# Minibinder replacements against a Hyphomicrobiales nucleoside-diphosphate kinase

The target was nucleoside-diphosphate kinase from Hyphomicrobiales, possibly one domain of it.

Target sequence: MPDAIFPKVTPRDFSILENLLEARLGSDELLVAALRRKLREAQLVFSEDLPADVATIDSRILLRVDERLPEERTLVTPAHYIPGVGHQSIATPRGVMLLGLTEGESVDVDHLDRIERVEVLKVLYQPEAERQRWARMTRPHLVPVRSAASKSGAAGGVTGGIASGGRPGAANTTLMSSHDDDPGPAAA

Starting binder: QRMIRRLQERFEERLRRIRNYDDAFDAYEEFLRFVRIYFKYNGGDPAEEEDYERYLLDYFLSRIRRLQ

Predicted complex (target, then binder):
């Protein structure tokens, strides 16, 4: 039985959520509650390690509200919201609750007089995955031809996978868990 | 402390593979945000956070100088 959903959020999206919470403190109680919950539950994941089926800001997703027909929505910040073109602002309880979900996950979104169930059916486009795909495919040698002094690296794309099995520290915001025994001293 | 050392090694590995300013800046920015979030929610010595942020900046600048 799945007990908890731990949304996966990049450092950039996490910071956007923090700023949004700060801007809305003292108003918009439902949004603030959703934001506090998301920030508490989120696992921080580097963009290069993010699974491609996770909904991020600027992702295009196929979602279903209750038993209605599926809808296509792009998750956007309020500054980029355009009505009538299939945008879902993250400055709403629904947008906040959708952020960081993986395909097949669903959540309840609280409105004052009812609860709607929203399911992520498909992530149609994720900017993080698209950027990674292009970096691997179109730039196998990231050095321009004019600076061909670099040796070909033997190491492939190493992902510093963030183990979901690691225990978060004070919150689900623990960014990495690893067996490193030696923290590096700062040379500053 | 062990997280910070691991993070430092990851940052340096990632920047070694990057050959243009925009990708290097994106990596630096992401690691900087990671560090700020980590210290905010897990605690730690503010002087240590400042030292680590300075390290990230200095390493980034040294790599950018080599690209130009």

All structures and binding effects described here were computed, so however plausible they seem, none is a measurement.

## N20Q

The first candidate, N20Q, ranked about level with the starting binder, which remained the running best. Neither amide made steady contact with the target from this binder loop, although the pose shifted.

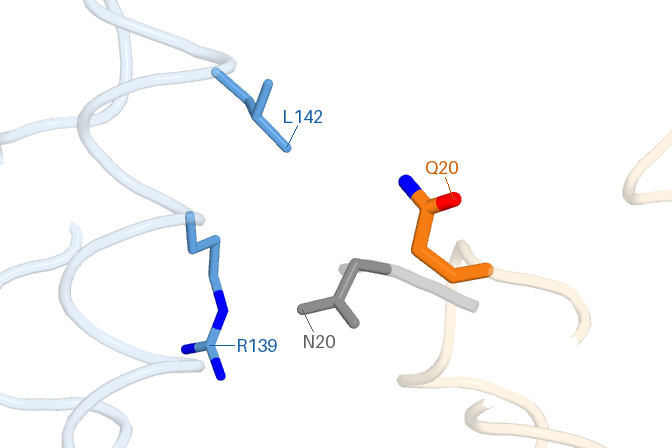
N20Q near target R139 and L142, with the old side chain in gray, the new one in orange and target residues in blue. The close-ups each come from a single predicted structure, whose polar contacts are dashed; the text follows the consensus of the predictions, so the two can differ.

## F34W

F34W left predicted binding essentially unchanged and was not kept. On binder helix 2, F34 had rested against target L44, F46 and M176. The larger indole kept L44 and F46 and traded M176 for P11, suggesting room for different aromatics. The shifted pose also brought binder R17 near the like-charged target R139.

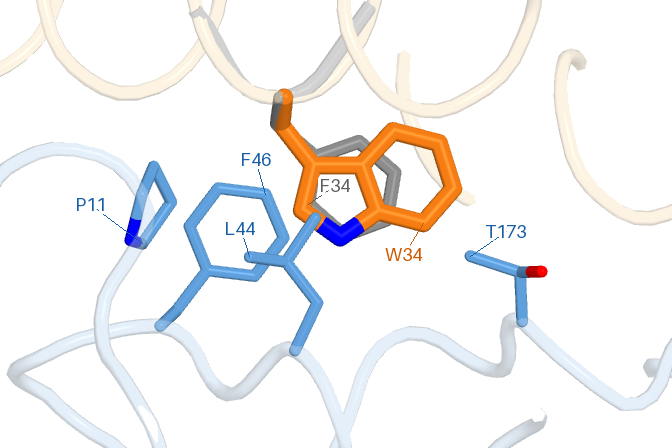
F34W with target P11, L44 and F46.

## E30D + R33Q + Y41R

Together, E30D + R33Q + Y41R ranked far worse and were dropped. All lay on helix 2, and the binder docked differently. The shorter D30 kept the hydrogen bonds to target S47 but packed less against it. Q33 exchanged contact with target R12 for a hydrogen bond to S15. R41 abandoned target F14 and E18 for the backbone of L39 and A42. No single replacement could be blamed.

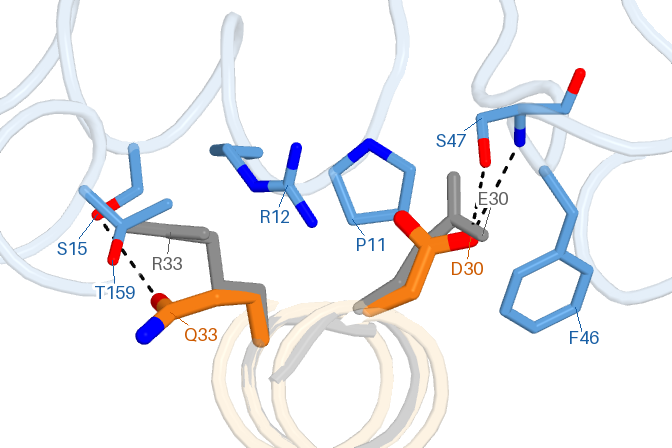
E30D and R33Q with target P11, R12, S15, F46 and S47.

## E30D + I37V + N42D

E30D + I37V + N42D was predicted to diminish binding sharply and was discarded. No reliable pose emerged, so the new contacts were unknown. The candidate shortened both E30, which had hydrogen-bonded to target S47, and I37, which had nestled against target P11, F14 and L44. It also put a charge at binder position 42, which had only grazed the target.

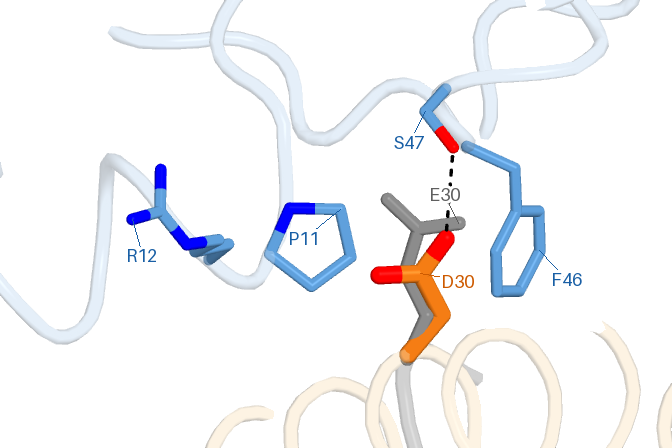
E30D with target P11, R12, F46 and S47.

## R10K

R10K ranked better and became the running best. On binder helix 1, lysine did what arginine had done, lying against target F46 and forming salt bridges with E48 and D49. Its smaller charged group may have suited the shifted pose, but the contacts alone did not explain the gain.

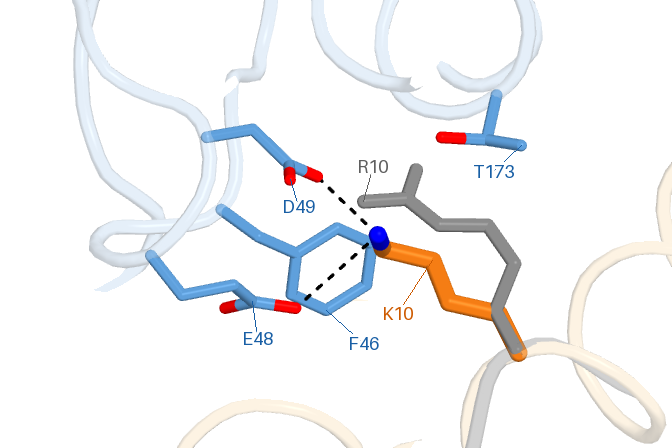
R10K with target F46, E48 and D49.

## D23E + E30G + F34L

With D23E + E30G + F34L, the ranking fell far below the running best, which stayed in place. The complex could not be modelled with confidence. On helix 2, the candidate lengthened the acid that had paired with target R131, deleted the side chain that had bonded to target S47, and removed the ring covering target P11, L44 and F46. Glycine also tends to destabilize helices, so several causes were possible.

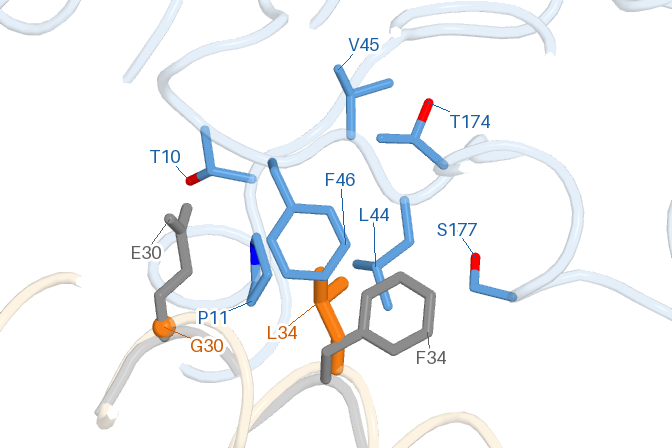
F34L and E30G, overlaid on the earlier pose, with target P11, L44 and F46.

## K10R + R14E + F34Q

Predicted binding dropped steeply for K10R + R14E + F34Q, and none was kept. There was no trustworthy pose to inspect. Besides restoring arginine at binder position 10, the candidate reversed the charge of helix 1's R14, which had paired with target E48, and put a polar amide where F34 had met a hydrophobic patch. Both were plausible liabilities, but their effects could not be separated.

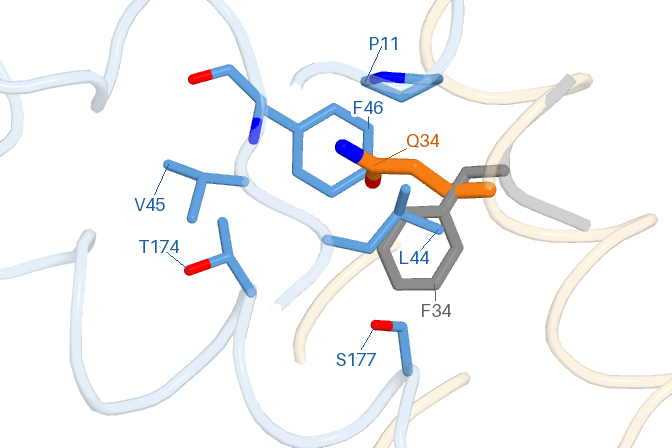
F34Q, overlaid on the earlier pose, with target P11, L44 and F46.

## D26H

D26H made no appreciable difference to the ranking, so D26 stayed. Histidine on helix 2 still leaned against target R131 but lost the aspartate's salt bridge, suggesting that this charge pair was dispensable.

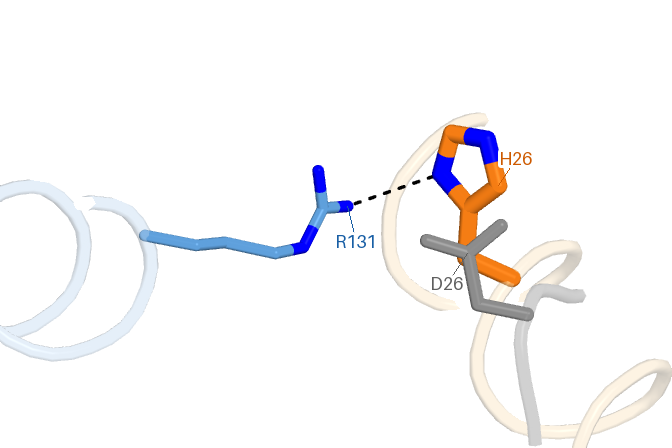
D26H beside target R131.

## E30F

E30F alone ranked far worse and was rejected. Binder E30 had fitted against target P11, F46 and S47, hydrogen-bonding to both the side chain and backbone of that serine. Phenylalanine gave no dependable pose. Its bulky ring cannot make those bonds, so the site probably needed a slimmer, polar partner despite its hydrophobic neighbors.

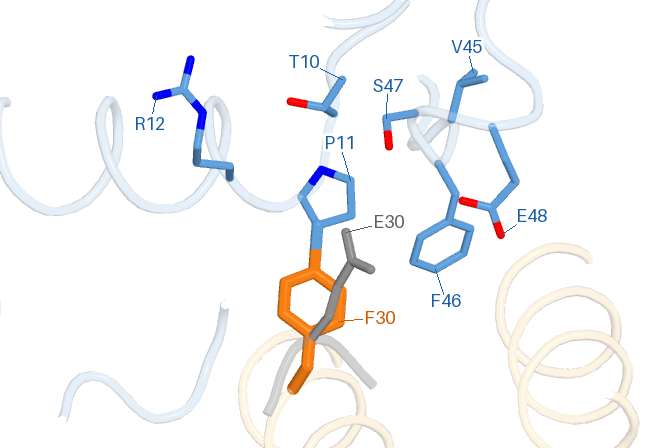
E30F with target P11, F46 and S47.

## M3I

The ranking held about steady with M3I, which was not carried forward. Neither hydrophobic side chain engaged the target consistently from the start of helix 1. The shifted pose brought binder R19 against target P140, without evident benefit.

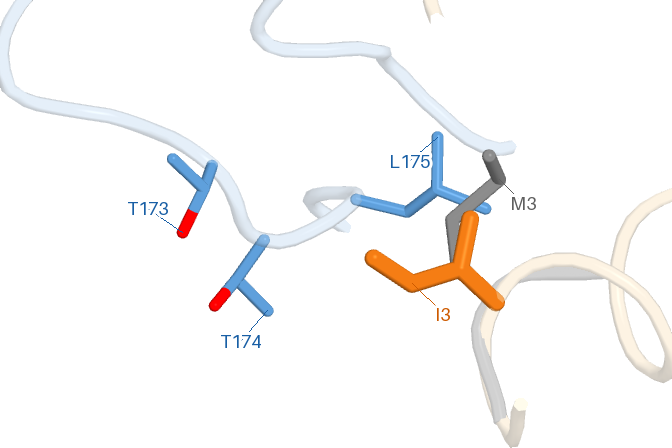
M3I near target T173, T174 and L175.

## F31H + R33Q + F34Y

F31H + R33Q + F34Y was predicted to boost binding, and all three joined K10 in the running best. The pose shifted, but H31 still met target F46, and Y34 still covered target P11, L44 and F46. Where R33 had pressed against target P11, Q33 only brushed P11, R12 and S15.

Both ring positions on helix 2 thus stayed aromatic while becoming more polar, and removing a positive charge near target R12 may have eased repulsion. Which replacement mattered remained unresolved.

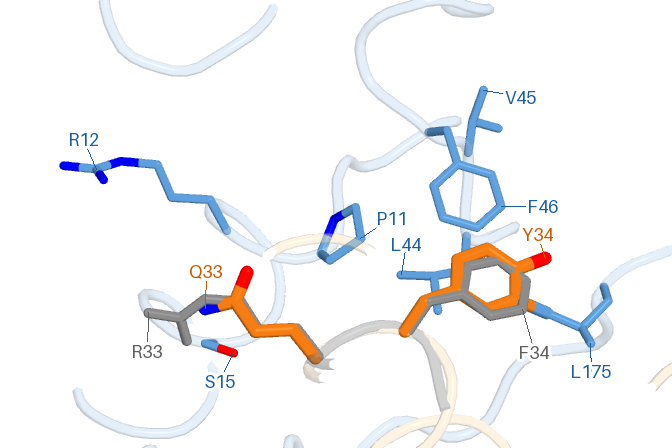
F34Y and R33Q with target P11, R12, S15, L44 and F46.

## L61R

L61R ranked much like the running best and was set aside. On binder helix 3, neither leucine nor arginine had a lasting target contact. The binder adopted a different pose, which the contacts at this position did not explain.

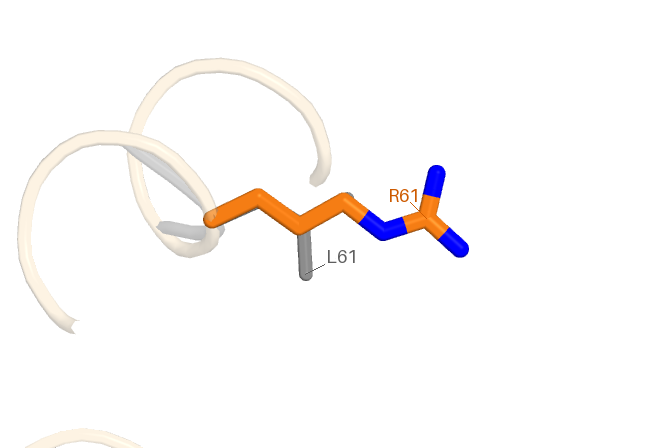
L61R, with no target residue close enough to be drawn.

## Y41R

On its own, Y41R had little effect on predicted binding, and Y41 was retained. The binder's tyrosine had touched target F14 and hydrogen-bonded to E18. Arginine kept F14 and bonded instead to the backbone of target R40 and A42, perhaps an even trade. This made Y41R a less likely sole cause of the earlier E30D + R33Q + Y41R loss, though the background differed.

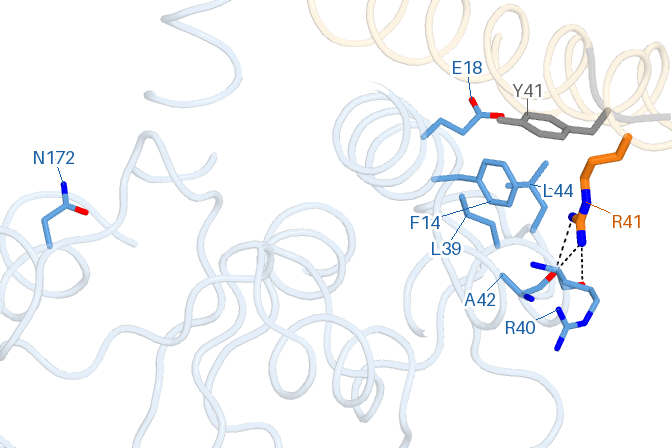
Y41R with target F14, E18, R40 and A42.

## Y38L

Y38L neither raised nor lowered the ranking appreciably and was not adopted. Although on helix 2, neither side chain held a steady contact with the target. The pose changed for no reason evident from the contacts.

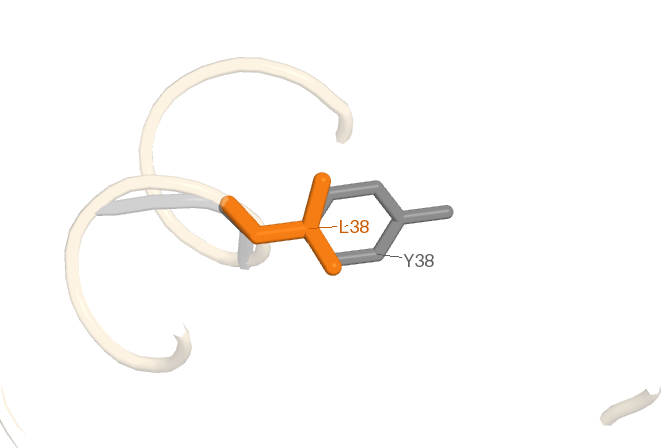
Y38L, with no target residue near enough to show.

## R14I

A large predicted loss of binding followed R14I, so R14 stayed. Isoleucine still touched target E48 but could not form the arginine's salt bridge, and the binder settled into a different pose. This single replacement suggested that the charge pair helped anchor helix 1 and that packing alone could not substitute.

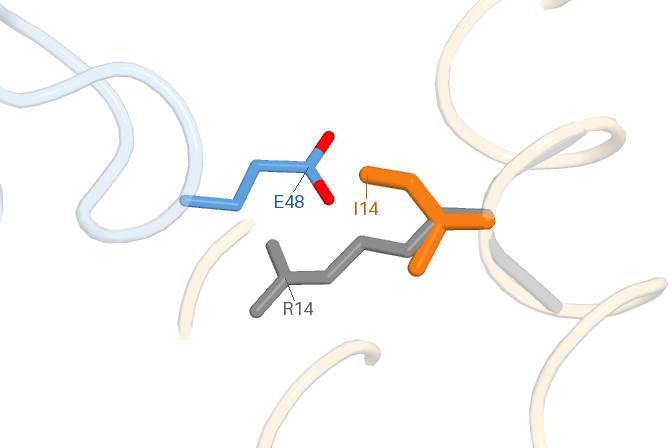
R14I beside target E48.

## K10R + Y21P + Y41R

The K10R + Y21P + Y41R candidate ranked far worse and was abandoned. Binder R10 kept the salt bridges to target E48 and D49 but packed against E48 instead of F46. R41 kept target F14 and swapped the E18 hydrogen bond for the backbone of L39 and A42. Binder position 21 had no steady contact before or after, though proline might have disturbed the start of helix 2. Since Y41R alone had been neutral, suspicion fell on the other two or on the combination.

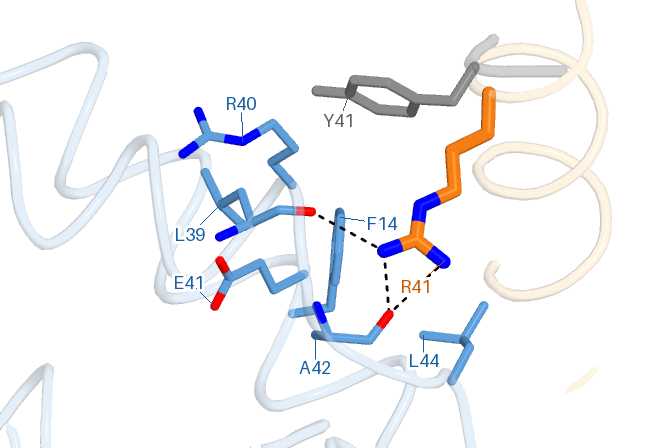
Y41R with target F14, L39 and A42.

## R14I + D23E + Y41R

R14I + D23E + Y41R was predicted to diminish binding greatly, leaving the running best unchanged. I14 again lacked the salt bridge to target E48. Binder D23 had paired with target R131 and R139, whereas the longer E23 merely skimmed A135 and R139. R41 made the same contacts as it had alone. R14I could have accounted for the loss, so the cost of D23E was uncertain.

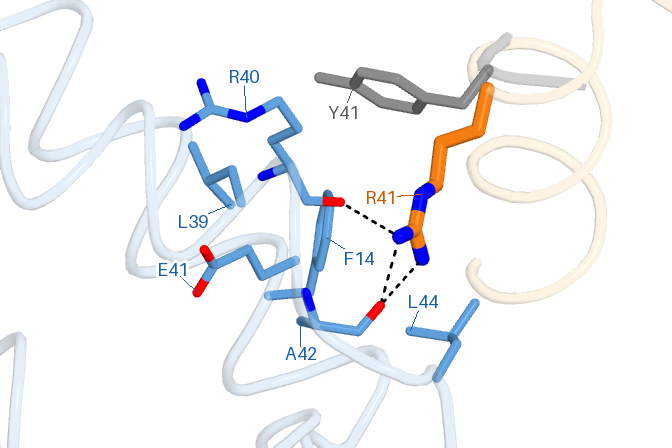
Y41R with target F14, R40 and A42.

## R14I + R17E + E30D

R14I + R17E + E30D also ranked far worse and was not kept. Binder positions 14 and 17 both lost their salt bridges to target E48, with E17 left only grazing target R139. In a different pose, D30 still hydrogen-bonded to target S47 and reached the backbone of R12, but lost F46 and sat near the like-charged E48. That acid thus faced likely repulsion in place of attraction, although R14I had been costly even alone.

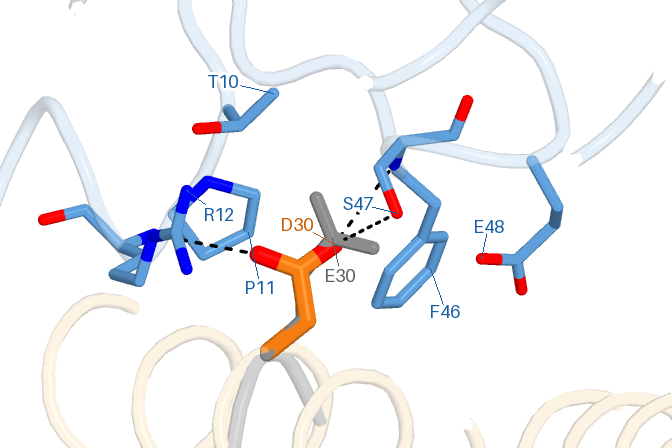
E30D with target P11, R12, F46, S47 and E48.

## The final design and what the target wants

The best design overall carried R10K + F31H + R33Q + F34Y. It ranked better than the start and had a confidently predicted interface.

Final binder: QRMIRRLQEKFEERLRRIRNYDDAFDAYEEHLQYVRIYFKYNGGDPAEEEDYERYLLDYFLSRIRRLQ

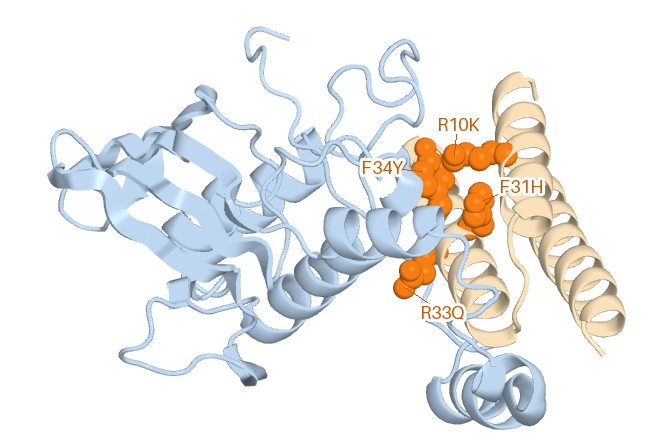
The final complex, with the target in pale blue, the binder in pale orange and side chains differing from the start as orange spheres.

The predictions favor positive charge on binder helix 1, facing target E48 and D49: lysine over arginine at position 10, and R14 with support from R17. On helix 2, they favor E30 hydrogen-bonding to target S47. Every candidate that changed it ranked far worse, although only phenylalanine was tried alone.

The target's hydrophobic patch of P11, F14, L44 and F46 was covered by binder L7, H31, Y34, I37 and Y41. The predictions favor an aromatic at position 34, with H31, Q33 and Y34 supported only as a set. Position 41 tolerated arginine. Binder D23 and D26 paired with target R131, and D23 also with R139, but the D26 charge appeared optional.

The clearest things to avoid are losing the positive charge at binder position 14 and placing a bulky hydrophobic ring at position 30. Single replacements away from the interface brought no predicted gain.